# Side-chain replacements in a minibinder against YqaA

A proline sits in a short loop between helices, with an alanine on one side and two glycines on the other. With so little side chain around it, this stretch leaves its backbone open to a partner, while the neighboring helices offer mostly nonpolar surface. The site belongs to our target, YqaA, a bacterial membrane protein with a SNARE-associated domain.

Target sequence: MQDIGFEIGGLFLSAFISSTIAPGGSEAVLAYMVAAGHYQVGLLVIVATIGNTLGAMTTWGLGVLAAKKFPVATLLSEKKQKALDVVRKKGIWTLFFTWLPVVGDALCFAGGWLKLPFFQACLIILLGKLGRYAVIAWMFG

The starting binder, with 66 residues and two helices: SKEIIAKELEKEIAIHTKYLKAYKAIIAEMKKNGGDEDIIAILEFFRFLLEKAIKFHKTFLKKLQQ

Predicted complex (target, then binder):
Amino acid sequence: MQDIGFEIGGLFLSAFISSTIAPGGSEAVLAYMVAAGHYQVGLLVIVATIGNTLGAMTTWGLGVLAAKKFPVATLLSEKKQKALDVVRKKGIWTLFFTWLPVVGDALCFAGGWLKLPFFQACLIILLGKLGRYAVIAWMFG
Amino acid sequence: SKEIIAKELEKEIAIHTKYLKAYKAIIAEMKKNGGDEDIIAILEFFRFLLEKAIKFHKTFLKKLQQ
């Protein structure tokens, strides 16, 4: 038997990790927990979304820190430089696509580097992440 | 199905384990070479969280395989 705190806390941790530190994990955990049917699906989606969004805002913070320490963008990786160009060109709404697996972290980083409005960025990122986890929950619910 | 979820979880644990080894190696090199203490602290925190996540994912995998 598993403690409720362990499973819900683990989903949160997995979601946080996947947007900041190392890709993957949260989708499989969410899919299993939805299919097992022991919790309300809405609770699972909300926990995963909050965890993943907080991880994304941590990556945002790394972008702010990097801009402070390395104010010349050419010192960044090519992926991060491309993300900066995309965000500069297309504006804050590019953050809606932070759920994309390849580019998502770079977009969060770019948002922090460019110091986009924090609350607007947070809401846009949250909506994108919510959409992703809701689709996964629907597929396995 | 459980089989698909288990396969994805095994794959993700392997990826996370590779990342953990990389974090440990980077931290060790920075400590040896006198790297930025603030960056070292951030990487140590990430290493800690990643270790906990790997443990969590392994526990889930174990249950799927029973």

All structures here are computer models, and every effect on binding is predicted from them, not measured. Each step modifies the incumbent, the best design so far, and its replacements carry forward only if the variant takes that place.

## Y19F/D36E

What happens when Tyr19 loses its hydroxyl and Asp36 grows by a carbon? Predicted binding is essentially unchanged, and the starting design stays.

On the binder's first helix, Phe19 rests against the target's Ala22 and Pro23 just as tyrosine does. In the binder's loop, Glu36 keeps the salt bridge to target Lys69. Both replacements preserve the feature apparently in use, a ring or a negative charge.

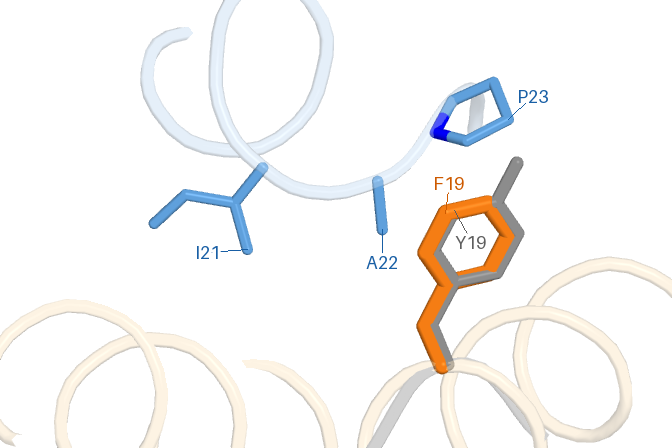
Y19F beside target Ile21, Ala22 and Pro23, with the old side chain in gray, the new one in orange and target residues in blue. Only one of the repeated predictions is pictured each time, with dashes for its possible hydrogen bonds; the text follows the consensus of the predictions, so the two can differ.

## E12A/Y23F

How does the first helix respond to losing two polar groups? The pair is predicted to improve binding, and the variant becomes the incumbent.

Glu12 lies against target Gly24 and Gly25, whereas Ala12 touches only Gly24. Phe23 gives up tyrosine's hydrogen bond to the backbone of target Ile21 but still packs there. Nearby, the binder's Ile15, His16 and Tyr19 all gain contacts. Shedding groups that are costly to bury may let the helix settle against the loop, though neither replacement can be credited alone.

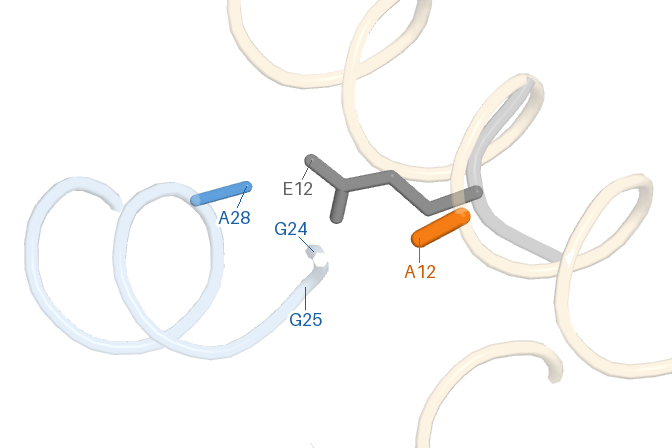
E12A with target Gly24, Gly25 and Ala28.

## F56L/K63R

What do leucine at 56 and arginine at 63 do on the second helix? They make a better predicted binder, and both carry forward.

Leu56 keeps phenylalanine's contacts with target Phe6 and Gly10 but no longer reaches Val29. Arg63 retains the incumbent's salt bridge to target Glu7 and adds packing against target Phe6, which the binder's Phe60 now touches too. A closer fit around that target ring could explain the joint gain.

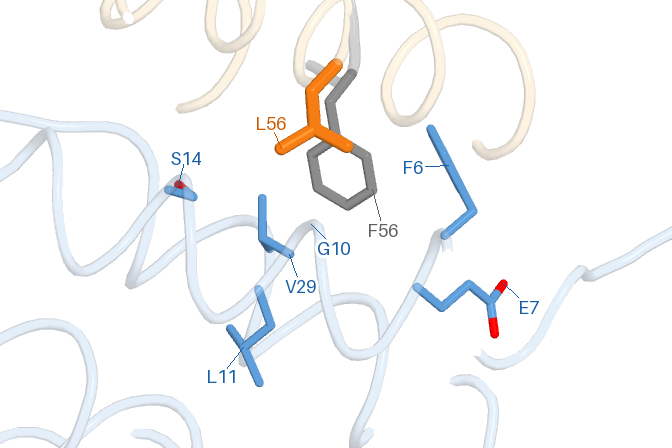
F56L among target Phe6, Gly10, Ser14 and Val29.

## F60V/R63E

What if Phe60 shrinks to valine while position 63 reverses its charge? This is predicted to impair binding, so the incumbent stands.

Phe60, on the second helix, spans target Phe6, Glu7, Val29, Tyr32 and Met33; valine reaches only Tyr32. Glu63 loses both the salt bridge to target Glu7 and the contact with Phe6. Either loss could matter, and this step cannot separate them.

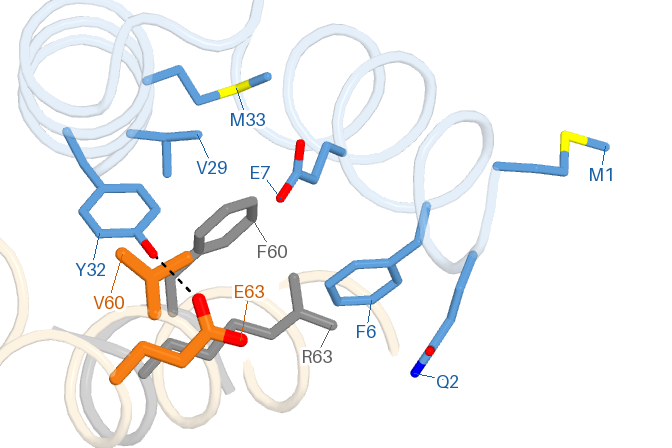
F60V/R63E facing target Phe6, Glu7, Val29, Tyr32 and Met33.

## M30L/R63E

How does the same charge reversal fare alongside leucine at 30? Predicted binding holds about level, and neither replacement is kept.

Position 30, on the first helix, has no lasting target contact with either side chain. Glu63 sits near the like charge of target Glu7 but finds a hydrogen bond to target Gln2, which may compensate. That tolerance points to F60V as the likelier problem in the previous step.

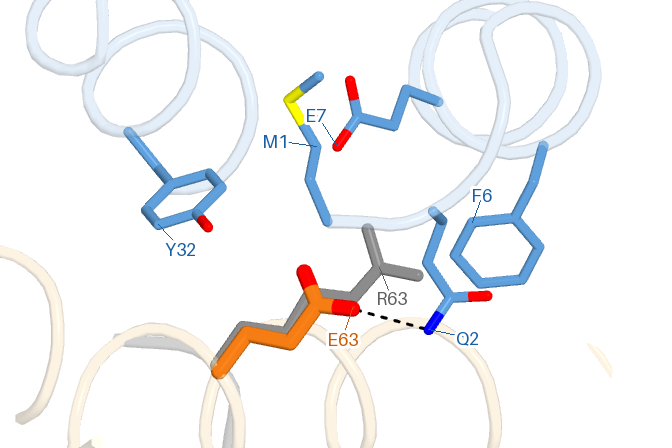
R63E near target Gln2, Phe6 and Glu7.

## L9Y/A53M

What comes of enlarging one side chain on each helix? The result is a much poorer predicted binder and is set aside.

Leu9 touches target Ala28; Tyr9 hydrogen-bonds to that residue's backbone and also reaches Val29 and Tyr32. Met53 adds target Ser14 to alanine's contact with Ile17. Meanwhile, the binder's His57 loses its packing against target Ser14, and His16 its hydrogen bond to target Ala22. The extra bulk may be displacing established interactions.

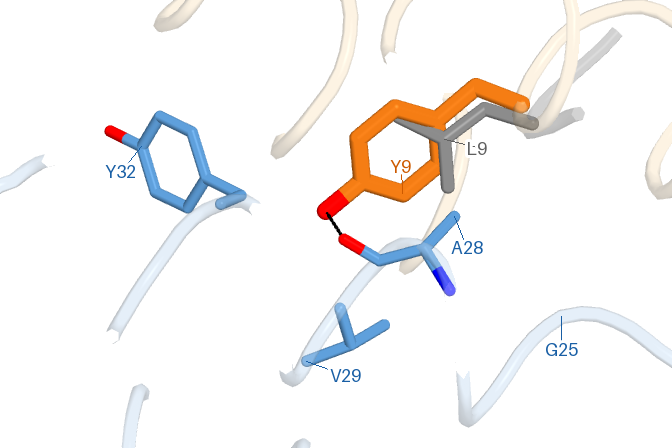
L9Y alongside target Ala28, Val29 and Tyr32.

## A12Q/F60Y

Does it matter if positions 12 and 60 gain polar groups? Yes, predicted binding is sharply impaired, and the incumbent remains.

Gln12 extends from target Gly24 to Gly25. Tyr60 hydrogen-bonds to the backbone of target Glu7 but loses target Met33, and the binder's Ile15 and Tyr19 each give up some packing. A hydroxyl may be costly in this nonpolar patch, or glutamine may crowd the loop, or both.

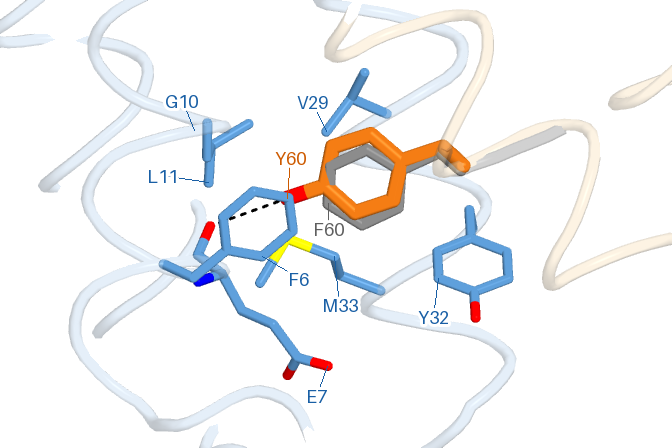
F60Y amid target Phe6, Glu7, Val29, Tyr32 and Met33.

## L9M/H16I

Where do methionine at 9 and isoleucine at 16 leave the design? It is a far poorer predicted binder than the incumbent.

Met9 keeps target Ala28 and adds Val29. Farther along the first helix, His16 hydrogen-bonds to the backbone of target Ala22, Pro23 and Gly24, while Ile16 only grazes Ala22. Isoleucine's side chain cannot form hydrogen bonds, so leaving the loop without its polar partner is a plausible cause.

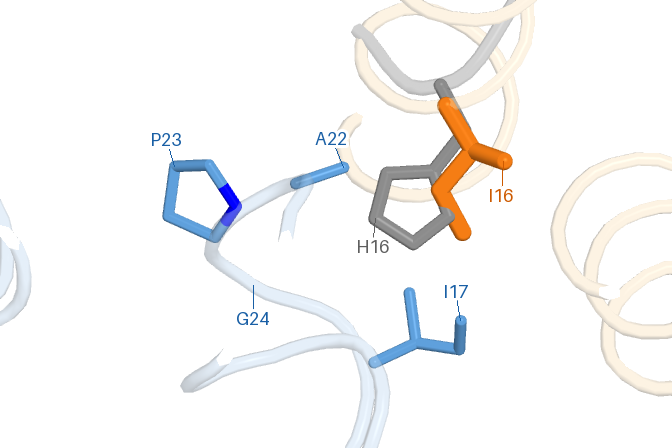
H16I at target Ala22, Pro23 and Gly24.

## H16N/I39V

And what about asparagine at 16, paired with valine at 39? The combination is predicted to impair binding and is dropped.

Asn16 is polar, yet it merely brushes target Ala22 and Pro23, without histidine's hydrogen bonds. On the second helix, Val39 loses only a marginal contact with target Lys69. Position 16 seems to need histidine's reach and geometry as well as its polarity.

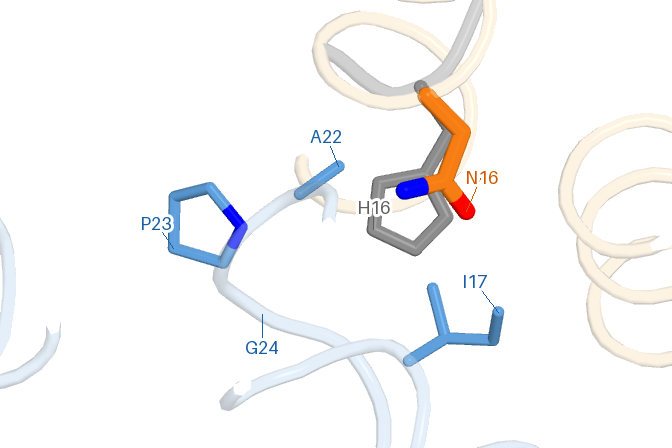
H16N next to target Ala22, Pro23 and Gly24.

## K52F/A53Y

How do adjacent aromatic rings on the second helix perform? They are predicted to impair binding severely, and neither is retained.

In the incumbent, Lys52 skims target Leu13 and Ala53 sits against target Ile17. The variant cannot be placed reliably on the target, so there are no new contacts to interpret. Tyrosine may simply be too large for alanine's space.

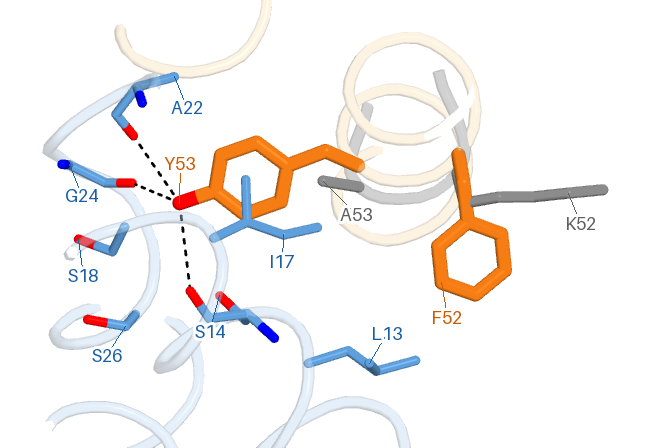
K52F/A53Y with target Leu13, Ser14 and Ile17.

## A12Q/H16T

What follows from glutamine at 12 together with threonine at 16? A much poorer predicted binder results, leaving the incumbent in place.

Ala12 and His16 both meet the target's loop, and with them replaced the model finds no dependable arrangement. Threonine is probably too short to reproduce histidine's hydrogen bonds, but Gln12 also appears in an earlier steep decline and may contribute.

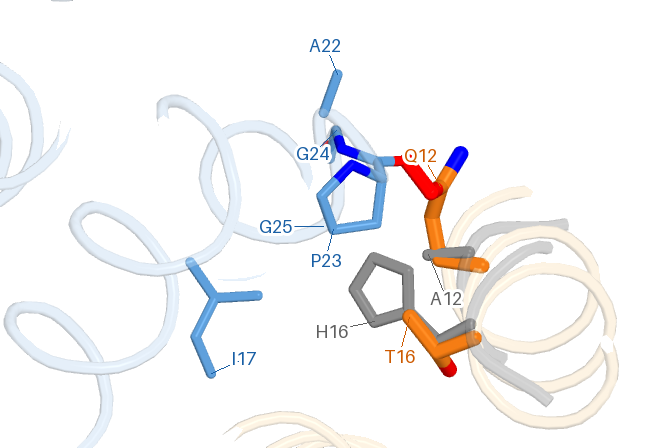
A12Q/H16T by target Ala22, Pro23, Gly24 and Gly25.

## E8D/A53I

What is the effect of a shorter acid at 8 and a branched side chain at 53? Predicted binding is impaired, so both are discarded.

On the first helix, Asp8 hardly touches target Ala28, much like Glu8. Ile53 reaches target Leu13 and Ser14 as well as Ile17. Methionine, tyrosine and isoleucine at 53 all appear in poorer variants, suggesting that a small residue lets the helix lie close to the target.

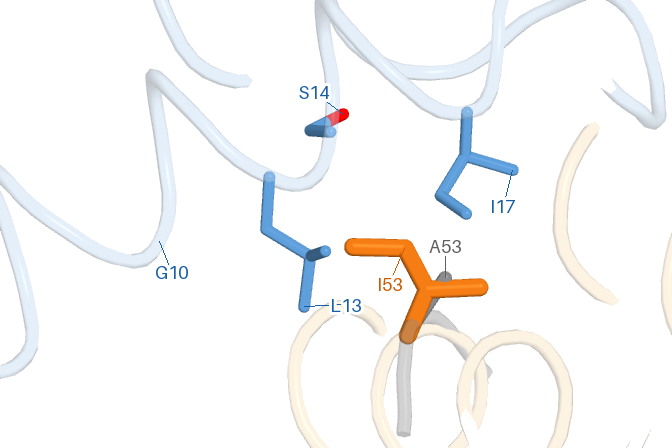
A53I against target Leu13, Ser14 and Ile17.

## R63K/L64V

Do lysine at 63 and valine at 64 make a difference? Predicted binding barely moves, and the incumbent is unchanged.

Near the end of the second helix, Lys63 preserves the salt bridge to target Glu7 and packs against target Tyr32 instead of Phe6. Val64 touches that same tyrosine, as leucine does. This end of the binder appears to accept conservative replacements.

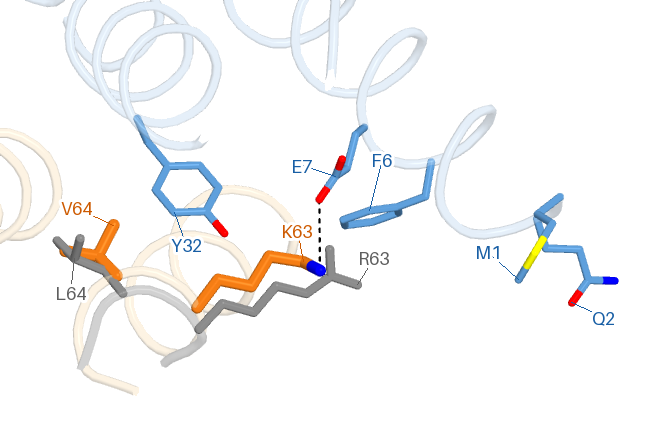
R63K/L64V near target Phe6, Glu7 and Tyr32.

## L9F/L64V

What if Val64 comes with phenylalanine at 9? This variant is a better predicted binder and takes over as the incumbent, with both replacements.

Phe9 covers target Val29 in addition to Ala28. Val64 still meets target Tyr32, and the binder's Arg63 now joins it. Because L64V is part of a neutral pair in the previous step, Phe9 is the likelier source of the gain. Tyrosine and methionine at 9 also reach target Val29, so that contact alone is no guarantee; their accompanying replacements may have masked any benefit.

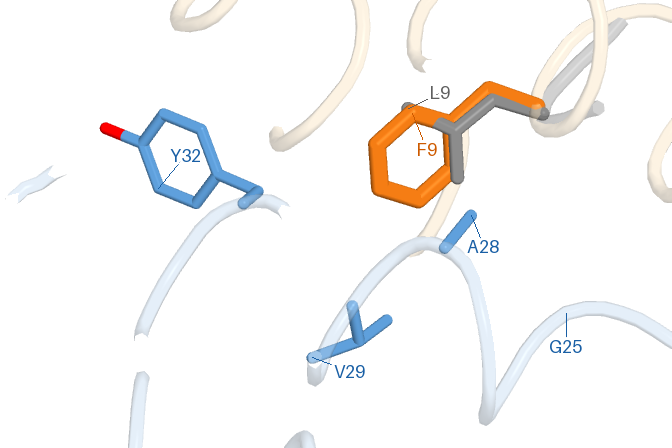
L9F beside target Ala28, Val29 and Tyr32.

## I5F/Y19W

How does the first helix take to larger, aromatic residues at 5 and 19? They are predicted to impair binding and go no further.

Phe5 adds target Ala35 to isoleucine's contacts with Ala31, Tyr32 and Phe140. Trp19, like tyrosine, touches target Ile21, Ala22 and Pro23. On the other helix, however, His57 loses packing against target Ser14, and Arg63 loses target Tyr32 and a salt bridge to Asp3. Bulk on one helix may shift the seating of the other.

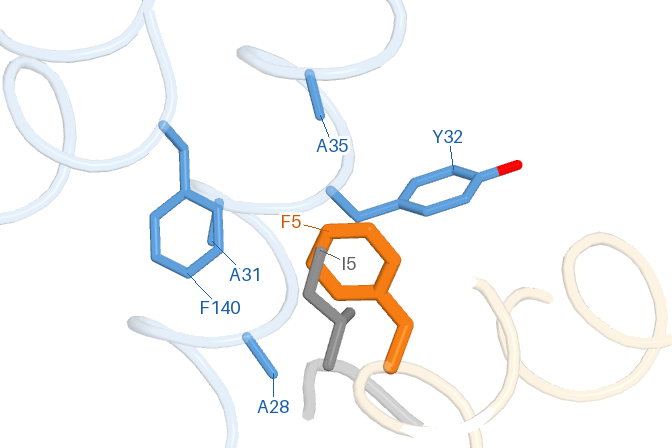
I5F among target Ala31, Tyr32, Ala35 and Phe140.

## H57T/R63H

What happens with threonine at 57 and histidine at 63? The variant is a far poorer predicted binder, so the incumbent holds.

On the second helix, His57 hydrogen-bonds to target Ser14 and touches Gly25, while Arg63 pairs with target Asp3 and Glu7. No trustworthy model of the new complex emerges. Shorter threonine and mostly uncharged histidine would each be expected to struggle in those roles.

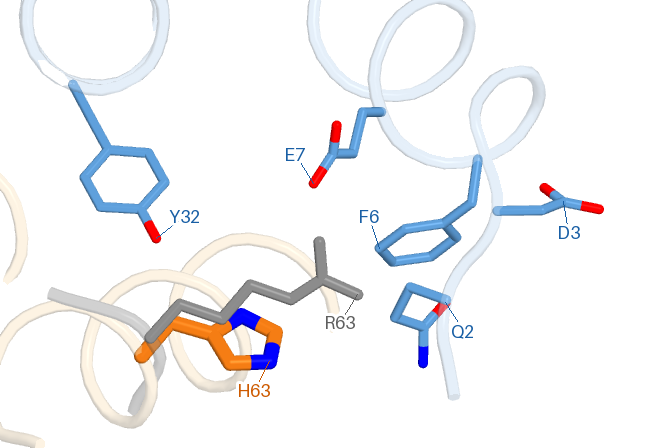
R63H with target Asp3, Phe6, Glu7 and Tyr32.

## E8K/H57L

How does a positive charge at 8 combine with leucine at 57? Together they are predicted to impair binding, and neither is adopted.

Lys8 gains a salt bridge to target Glu27 and packs against target Ala28 and Phe140. Leu57 keeps target Gly25 but loses Ser14, hydrogen bond included. The binder's His16, though unchanged, also loses its hydrogen bonds to the loop. One reading is that His57 helps hold His16 in position, although Lys8 could also cause the shift.

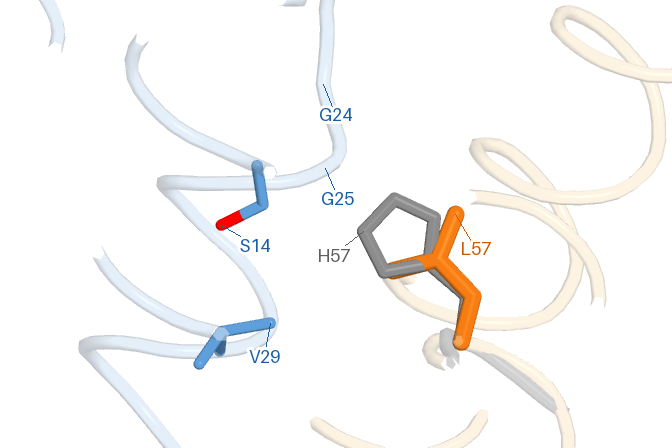
H57L near target Ser14, Gly24 and Gly25.

## I15S/F46T

What do small hydroxyl-bearing residues do at 15 and 46? They yield a poorer predicted binder, which does not displace the incumbent.

Ile15 on the first helix rests on target Pro23, which serine scarcely reaches. Phe46 on the second covers target Thr20 and Ile21, while threonine keeps only Ile21. Reduced nonpolar coverage at either position could account for the decline.

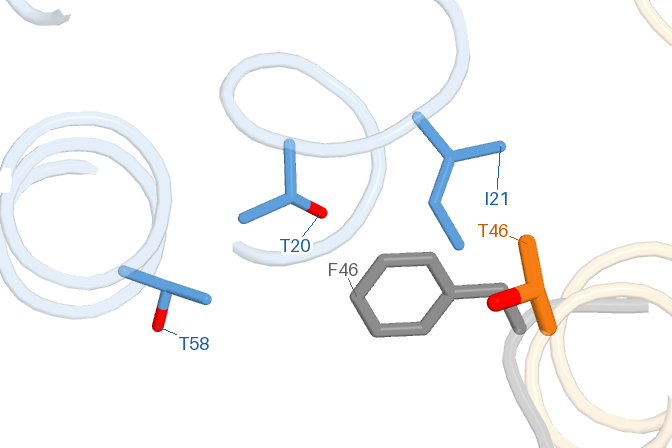
F46T beside target Thr20, Ile21 and Thr58.

## The design with L9F/E12A/Y23F/F56L/K63R/L64V

The best design overall carries these six replacements. It is a far better predicted binder than the start, and its interface is modelled with confidence.

Final sequence: SKEIIAKEFEKAIAIHTKYLKAFKAIIAEMKKNGGDEDIIAILEFFRFLLEKAIKLHKTFLKRVQQ

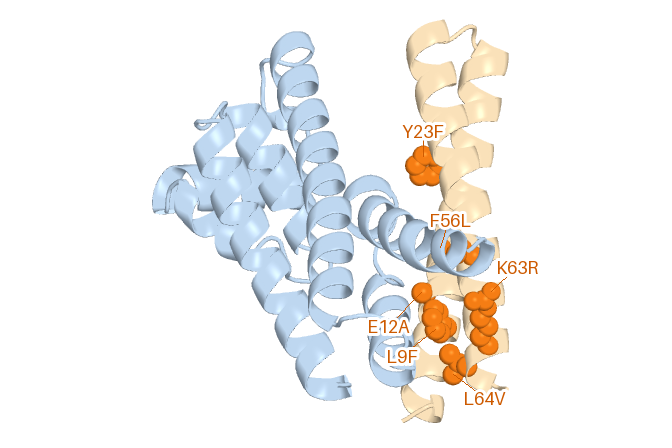
The whole final complex, with the target in pale blue, the binder in pale orange and side chains that differ from the start as orange spheres.

## What YqaA wants from a binder

The predictions favor two histidines within a mostly nonpolar face: His16 bonded to the backbone of target Ala22 through Gly24, and His57 bonded to target Ser14. Every variant that replaces either is a poorer predicted binder. Small residues seem to suit the close approaches, with Ala12 against target Gly24 and Ala53 against target Ile17.

Around these, the models favor hydrophobic cover. Phe60 spans target Phe6, Val29, Tyr32 and Met33, supported by the binder's Ile5, Phe9 and Leu56. The binder's Ile15, Tyr19, Phe23 and Phe46 enclose the target stretch from Thr20 to Pro23. Arg63 complements target Asp3 and Glu7, though that position is more forgiving.

Because replacements come in pairs, these preferences are inferences. With that caution, the predictions argue against enlarging 12 or 53, shrinking Phe60 or giving it a hydroxyl, adding bulk at 5 and 19 together, and making 15 and 46 small and polar. Above all, they disfavor new contacts gained at the expense of the histidines' hydrogen bonds.